# Reading a minibinder interface on an IS200-like transposase

An arginine sits midway along a helix of the target, an IS200-like transposase from Lipacirellulaceae, with more positively charged side chains around it. This helix and the loop that follows form the main site for a helical minibinder of 75 residues.

Target sequence: MTPPRQHLEPTRTTWHITFGTYGTRLHGAAAPTVDRNHNQLGSPLLDPCDWRWEADRKRMNFEPRYLTSEQRVLIEASLPDICERGGWSYRTAAAQQDHVHLLVDVETAVHGEKVRRLVKRWLTQSLNPRWPLPKGAVWWAEQGSNIAVKEEAYLNRAYRYVLRQRATAAPDEA

Starting binder: MYPDLENMSKEKRYRYYESQLYQEILFLIQAIEEYEKNKDKPDPPELEDLLEEIKESRDEVIDTLQDYIDFVKSQ

Modelled complex:
Amino acid sequence: MTPPRQHLEPTRTTWHITFGTYGTRLHGAAAPTVDRNHNQLGSPLLDPCDWRWEADRKRMNFEPRYLTSEQRVLIEASLPDICERGGWSYRTAAAQQDHVHLLVDVETAVHGEKVRRLVKRWLTQSLNPRWPLPKGAVWWAEQGSNIAVKEEAYLNRAYRYVLRQRATAAPDEA
Amino acid sequence: MYPDLENMSKEKRYRYYESQLYQEILFLIQAIEEYEKNKDKPDPPELEDLLEEIKESRDEVIDTLQDYIDFVKSQ
């Protein structure tokens, strides 16, 4: 069946957001991590009391996290409501065993990094009651990708790509 | 919609509160780091959104902590 044709909204920004689970390397993200952290490589040495450094050390003791089929289903079902909570227009999403994709429209002032941070936080709120993690464990990797979608051809390719990744059939919507 | 926390075993509820607090604190840290990364830029409206994100994240940490304290006291 042919997915619906997607159209860019001229007054909004469409973001393709991707992030991985804890301990997995986001496929295709390894090089951006190094490039995005260029200032970090040339930055002053971190203070031993830096609480960010301490949090990272504690997390290093856990195995990579892979999502179960049930968790993937819950994530995909939650993302439309999460987008509504944020005031954003959901297009589609997919959860794989080691990463999540979201296509979403936001007001131009809203940056994809904010969307990614809030989505991770609100998905965690959805997952934790059913699957509380061991002390010190987290669901998500710190990093991810936010691509502003500027062309309708790319939008439709990304939309079809994300649909192919889903654990569940697309929502039944009129 | 979240599962009913009151139907969890005591052990699972302790594990839930500890896990939720840890992860919420990390999200608060990330919001503060994002603010620090951007605070010297000449764009106040976006910076104001980051400050609101910090406030909301802080409030969630406090609410979860209060719920945890109440649970501990009820045991």

Every structure and outcome here is a computer prediction, and none has been measured. Each round makes substitutions in the incumbent, the best binder so far, and is judged against it.

## Round 1: E60L

What happens when leucine replaces Glu60 in the binder's third helix?

Prediction: much weaker binding. Glu60 forms salt bridges with target Arg85 and Arg121 and a hydrogen bond with Gln125, whereas the variant has no reliable docked position. Leucine offers neither charge nor hydrogen bonding, which probably suits this polar patch badly.

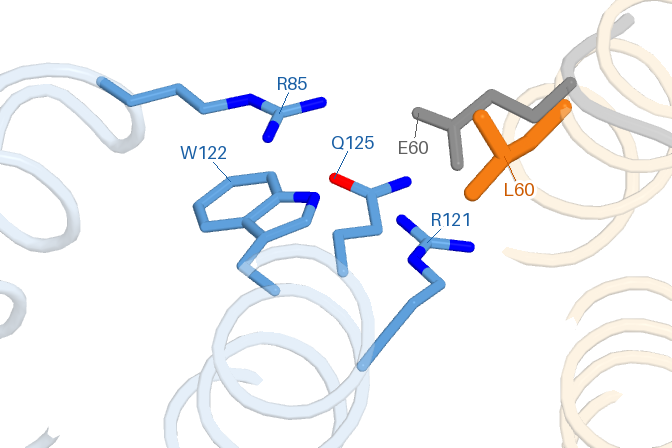
E60L beside target Arg85, Arg121 and Gln125, with the old side chain gray, the new one orange and target residues blue. Here and below, any dashes link polar atoms that lie close in one sampled model; only those that persist from model to model count as bonds in the text.

## Round 2: Q20M

How does methionine compare with Gln20 in the binder's second helix?

Prediction: tighter binding. Glutamine touches and hydrogen-bonds to target Asn128. Methionine gives up that bond but lies across Thr124, Gln125 and Asn128, and binder Glu53 now touches target Leu118. Even polar residues have carbon surfaces, and covering them may be worth more than the lost bond. Q20M enters the incumbent.

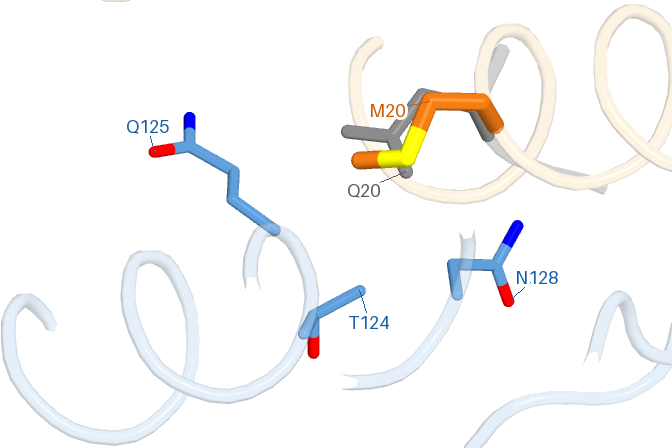
Q20M with target Thr124, Gln125 and Asn128.

## Round 3: Y22L

What does trading the ring of binder Tyr22, in the second helix, for leucine do?

Prediction: a large loss. Tyrosine rests against Gly136 and Val138 in the target's loop; with leucine, the model cannot place the binder with confidence. Glycine leaves the backbone exposed, and a flat ring plausibly covers it better than a shorter, branched chain.

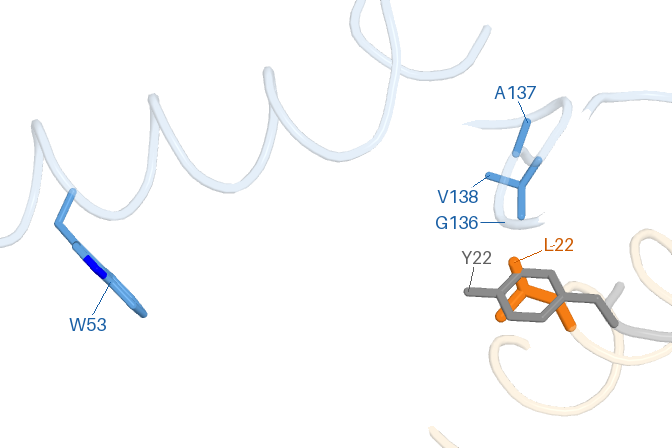
Y22L near target Trp53, Gly136, Ala137 and Val138.

## Round 4: M8Q

Does it matter if Met8, in a loop near the binder's start, becomes glutamine?

Prediction: little change. Methionine leans on target Pro129, while glutamine finds no lasting partner. Meanwhile binder Met1 reaches target Leu74, and binder Arg15 hydrogen-bonds to the backbone of target Leu133. The Pro129 contact seems minor or replaceable, and the incumbent stays.

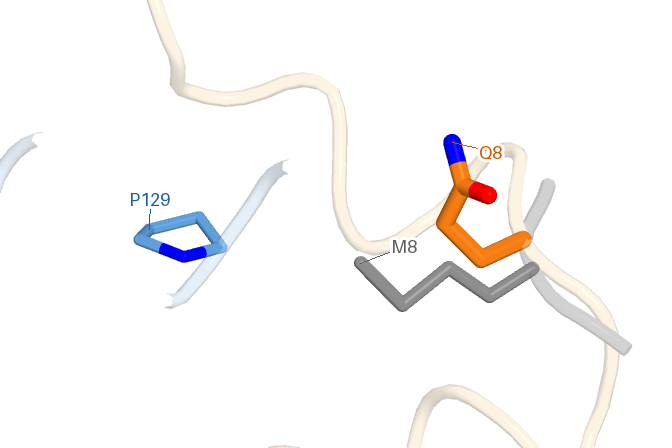
M8Q next to target Pro129.

## Round 5: E24D and E53I

Suppose binder Glu24 in the second helix becomes aspartate, and Glu53 in the third becomes isoleucine. What follows?

Prediction: the pair binds far more weakly. Glu24 only grazes target Gln125, but Glu53 pairs with Arg117 and touches Leu118. The variant has no dependable bound arrangement. Losing the salt bridge is the likelier cause, though neither substitution is tested alone.

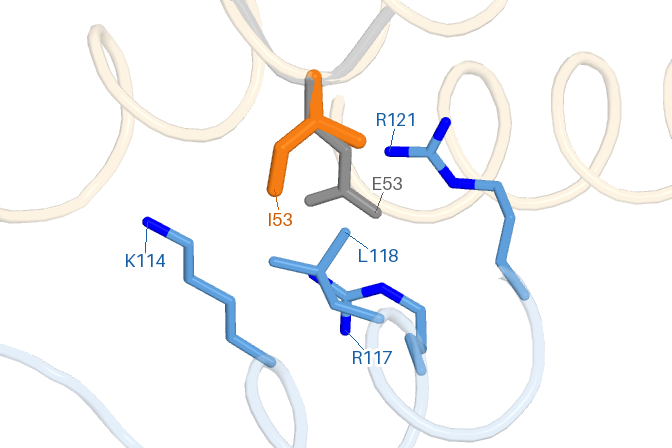
E53I, overlaid on the earlier pose, with target Lys114, Arg117, Leu118 and Arg121.

## Round 6: R15M

How does the binder respond to methionine in place of Arg15 in its second helix?

Prediction: about the same affinity. Both side chains lie along target Pro132, Leu133 and Pro134, though only arginine hydrogen-bonds to the Pro132 backbone. The long carbon chain apparently matters more than the charged tip. Arg15 is retained.

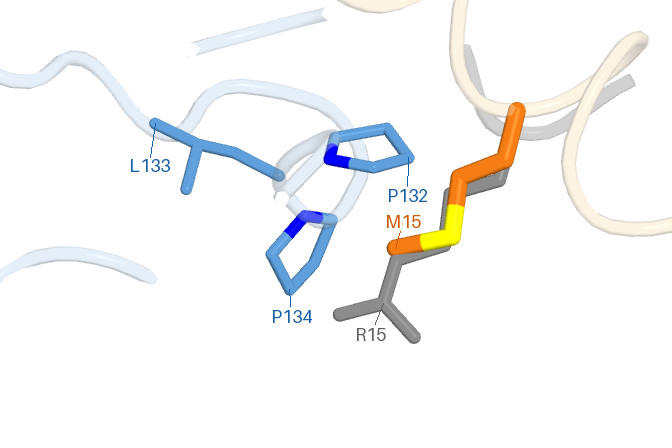
R15M along target Pro132, Leu133 and Pro134.

## Round 7: L26K and F27Y

What if two neighbours in the binder's second helix change together, Leu26 to lysine and Phe27 to tyrosine?

Prediction: binding weakens sharply. Leu26 brushes target Trp53 and Val138, and Phe27 nestles against Lys120, Arg121 and Thr124. No trustworthy complex emerges for the variant. Adding a positive charge near a basic surface or burying a hydroxyl could each be costly, and this round cannot separate them.

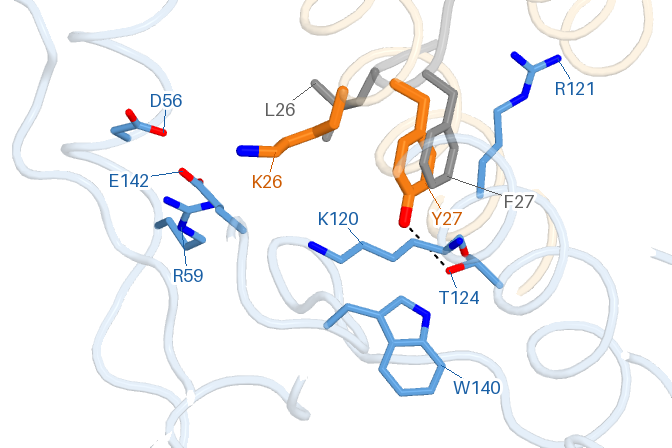
L26K and F27Y among target residues including Arg59, Lys120, Arg121 and Thr124.

## Round 8: E18D and Q30E

Where does the binder stand with aspartate for Glu18 and glutamate for Gln30, both in its second helix?

Prediction: a gain. Glu18 has no regular partner, whereas Asp18 touches target Lys135. Gln30 skims target Arg117, and Glu30 settles against it. Both acids meet positive residues, so charge attraction may help, although neither forms a salt bridge. The credit cannot be divided, and both join the incumbent.

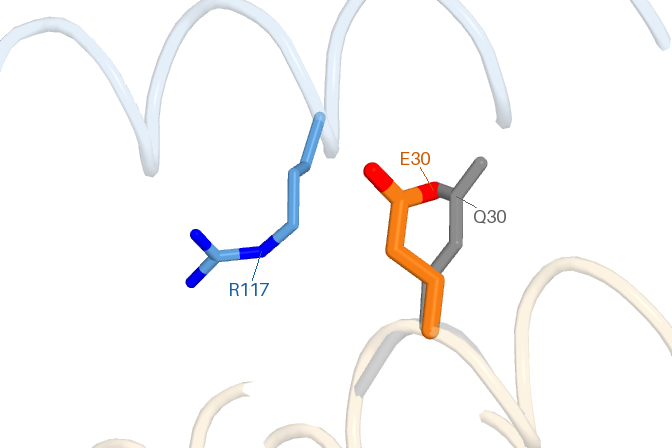
Q30E beside target Arg117, with the old binder overlaid on the new pose.

## Round 9: P45A

What comes of putting alanine at Pro45, in the loop between the binder's second and third helices?

Prediction: essentially no change. Neither residue holds a contact with the target. Elsewhere, binder Glu56 loses its salt bridge to target Arg85, at no evident cost. The incumbent keeps its proline.

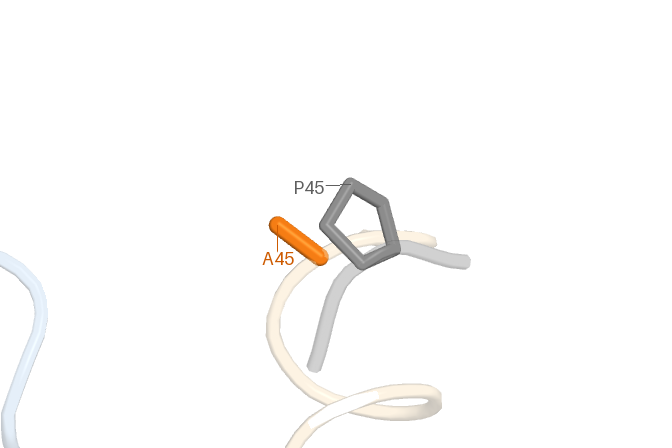
P45A, with no target residue close enough to draw.

## Round 10: F27M

How does methionine fare at the position of Phe27 in the binder's second helix?

Prediction: much weaker binding. The phenyl ring lies against target Lys120, Arg121 and Thr124, and without it the docking becomes uncertain. Methionine is also hydrophobic, so the site probably wants the ring's broad, rigid face, which suits the long stems of lysine and arginine.

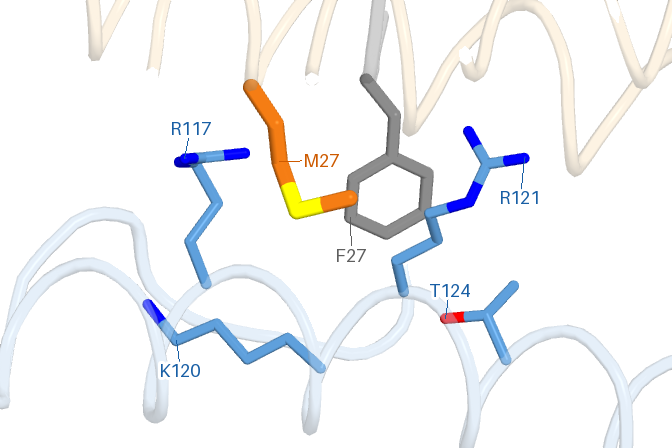
F27M with target Arg117, Lys120, Arg121 and Thr124.

## Round 11: E56R

What is the effect of reversing the charge at Glu56 in the binder's third helix?

Prediction: a steep loss. Glutamate bridges to target Arg85 and Arg121, while the arginine variant finds no convincing placement. A bulky positive side chain facing these arginines is likely to be repelled.

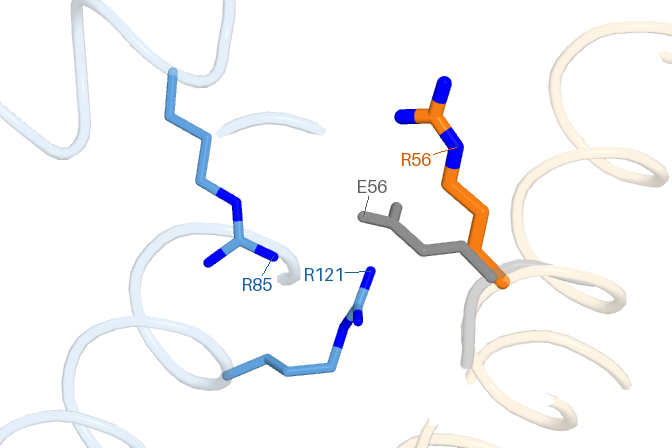
E56R, overlaid on the earlier pose, facing target Arg85 and Arg121.

## Round 12: E60S

And if Glu60, in the binder's third helix, becomes serine?

Prediction: binding holds roughly steady. Serine gives up the salt bridges to target Arg85 and Arg121 but keeps the hydrogen bond to Gln125; binder Arg15 also slips off target Leu133. Set beside the leucine of round 1, this suggests that polarity matters more here than charge. Glu60 stays in the incumbent.

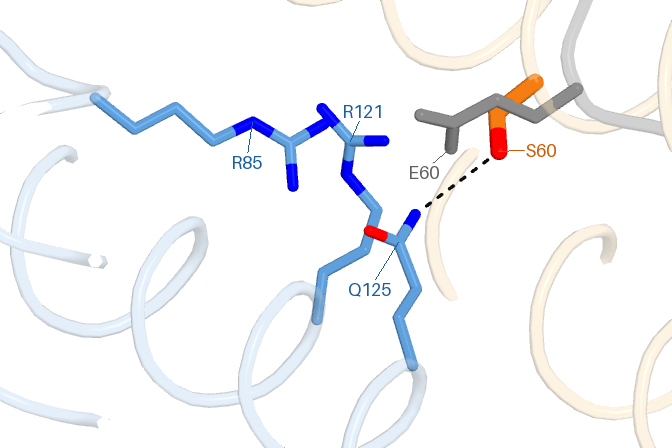
E60S with target Arg85, Arg121 and Gln125.

## Round 13: I29Y and E30Q

What results when binder Ile29 becomes tyrosine and Glu30 returns to glutamine, both in the second helix?

Prediction: the variant binds far more weakly. Ile29 touches target Trp51, but tyrosine keeps no contact. Position 30 leaves target Arg117 and only grazes Glu142. Binder Ile25 picks up target Trp53, while binder Glu53 and Glu56 lose their contacts with target Leu118 and Arg85, respectively. The binder may have shifted, and either substitution could be responsible.

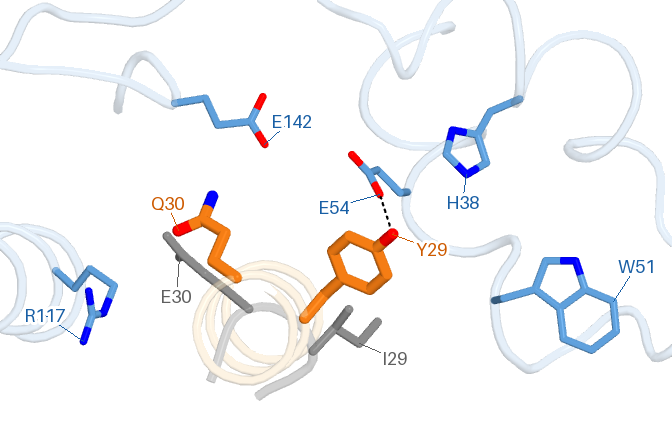
I29Y and E30Q near target residues including Trp51, Arg117 and Glu142.

## Round 14: E34D

What difference does shortening Glu34 to aspartate make in the binder's second helix?

Prediction: a large loss. Both acids touch target Arg117 and sit near the like-charged Glu113. Aspartate even adds a salt bridge to Arg117, and binder Ser57 gains a hydrogen bond to target Arg121. However, binder Ser19 loses its bond to the target's Leu133 backbone, and binder Glu56 parts from Arg85 and Arg121. The shorter chain may pull the interface out of line, but the contacts give no clear explanation.

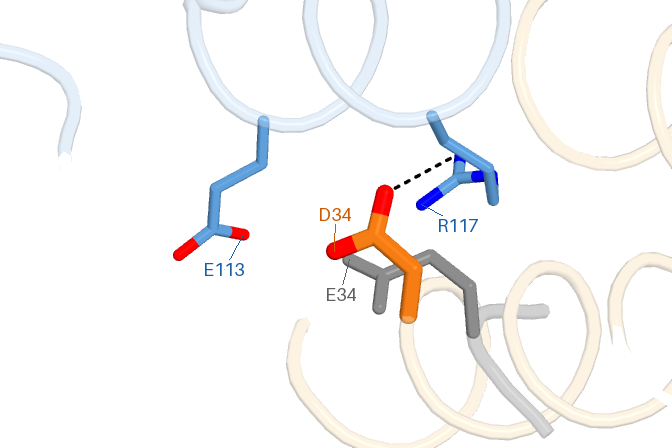
E34D with target Glu113 and Arg117.

## Round 15: M20K

How does lysine compare with Met20 in the binder's second helix?

Prediction: affinity falls a long way. Methionine covers target Thr124, Gln125 and Asn128, whereas the lysine variant has no well-defined binding mode. Since uncharged glutamine also docks here, the likely problem is a positive charge pressed against an already basic helix.

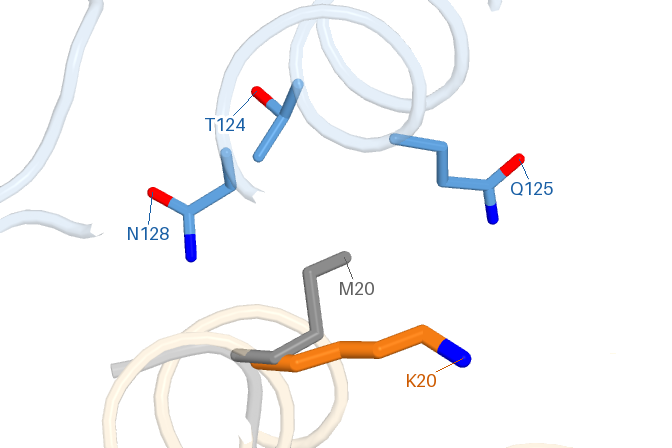
M20K, overlaid on the earlier pose, with target Thr124, Gln125 and Asn128.

## Round 16: L50K

What happens with lysine at Leu50 in the binder's third helix?

Prediction: much weaker binding. Leucine makes only glancing contact with target Arg117, and lysine brings a like charge close to it. Binder Ser57 gains a hydrogen bond to target Arg121, but binder Lys12 and Gln23 lose theirs to the target backbone at Arg130 and Trp139, and binder Arg15 leaves Leu133. Local repulsion may be disturbing distant contacts.

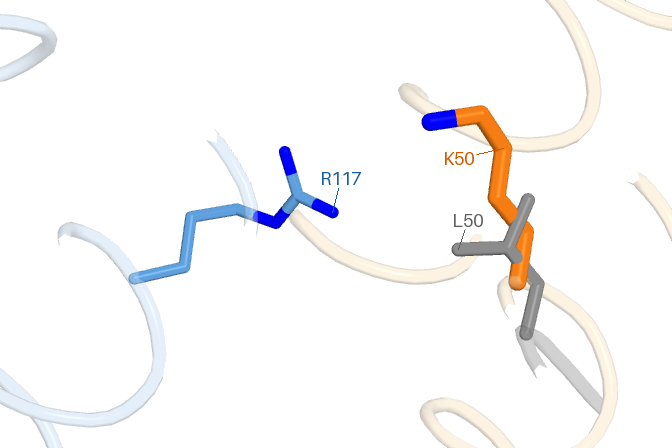
L50K beside target Arg117.

## Round 17: E36R

What does arginine do in place of Glu36 in the binder's second helix?

Prediction: no appreciable change. Neither side chain engages the target steadily. Binder Arg15 and Ser19 stop touching target Leu133, and binder Glu56 loses its bridge to Arg85, without apparent penalty. Positive charge seems tolerable away from the target's arginines. The incumbent stands.

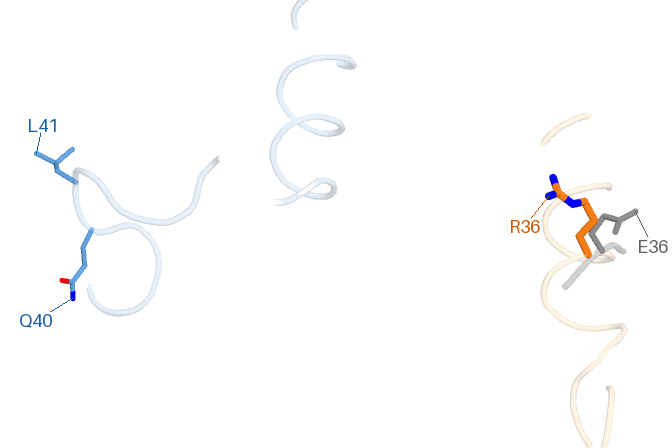
E36R near target Gln40 and Leu41.

## Round 18: E60D

How does aspartate compare with Glu60 in the binder's third helix?

Prediction: the variant binds more tightly. Aspartate keeps the salt bridge to target Arg121 and the hydrogen bond to Gln125 but gives up Arg85, and binder Glu56 loses its bridges to both arginines. The lost contacts do not explain a gain; perhaps the shorter acid holds its remaining partners with less strain. E60D enters the incumbent.

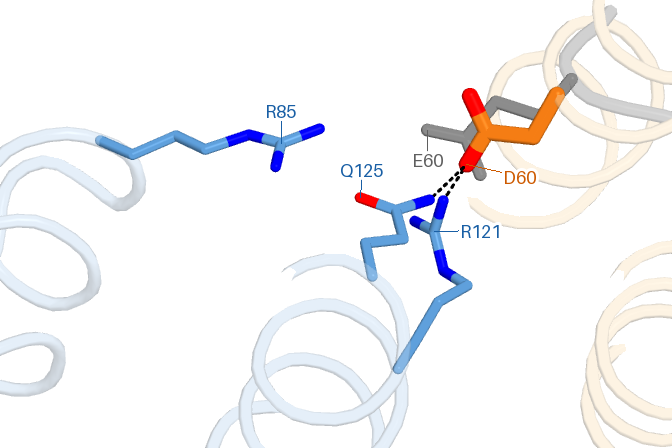
E60D with target Arg85, Arg121 and Gln125.

## The resulting design

The best binder overall carries E18D, Q20M, Q30E and E60D. It is predicted to bind much more tightly than the starting design, and its interface is modelled with confidence.

Final binder: MYPDLENMSKEKRYRYYDSMLYQEILFLIEAIEEYEKNKDKPDPPELEDLLEEIKESRDDVIDTLQDYIDFVKSQ

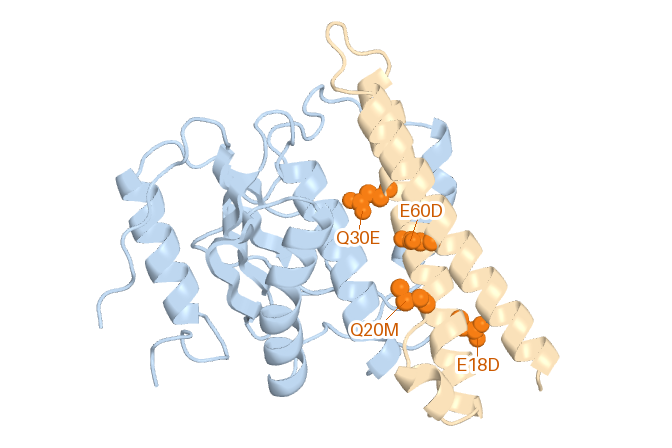
The whole final complex, with the target pale blue, the binder pale orange and side chains that differ from the start as orange spheres.

## What this target wants

The predictions favor a second helix that presents well-shaped packing surfaces: aromatic rings at binder positions 22 and 27, against target Gly136 and Val138 and against Lys120, Arg121 and Thr124, with methionine at 20. Binder Lys12, Ser19 and Gln23 add hydrogen bonds to the target backbone, though they are never varied.

Around that core, the predictions favor acids facing the target's arginines. Binder Glu30, Glu34 and Glu53 surround Arg117, although only Glu34 is tested alone. Position 60 needs a polar group that reaches target Gln125, and aspartate, which also pairs with Arg121, does best. Length matters as well as charge, since the same shortening brings a predicted loss at 34.

The predictions argue against positive charge at binder positions 20, 50 and 56, leucine at 60, and giving up either aromatic ring. Positions 8, 15, 36 and 45 tolerate the substitutions tried.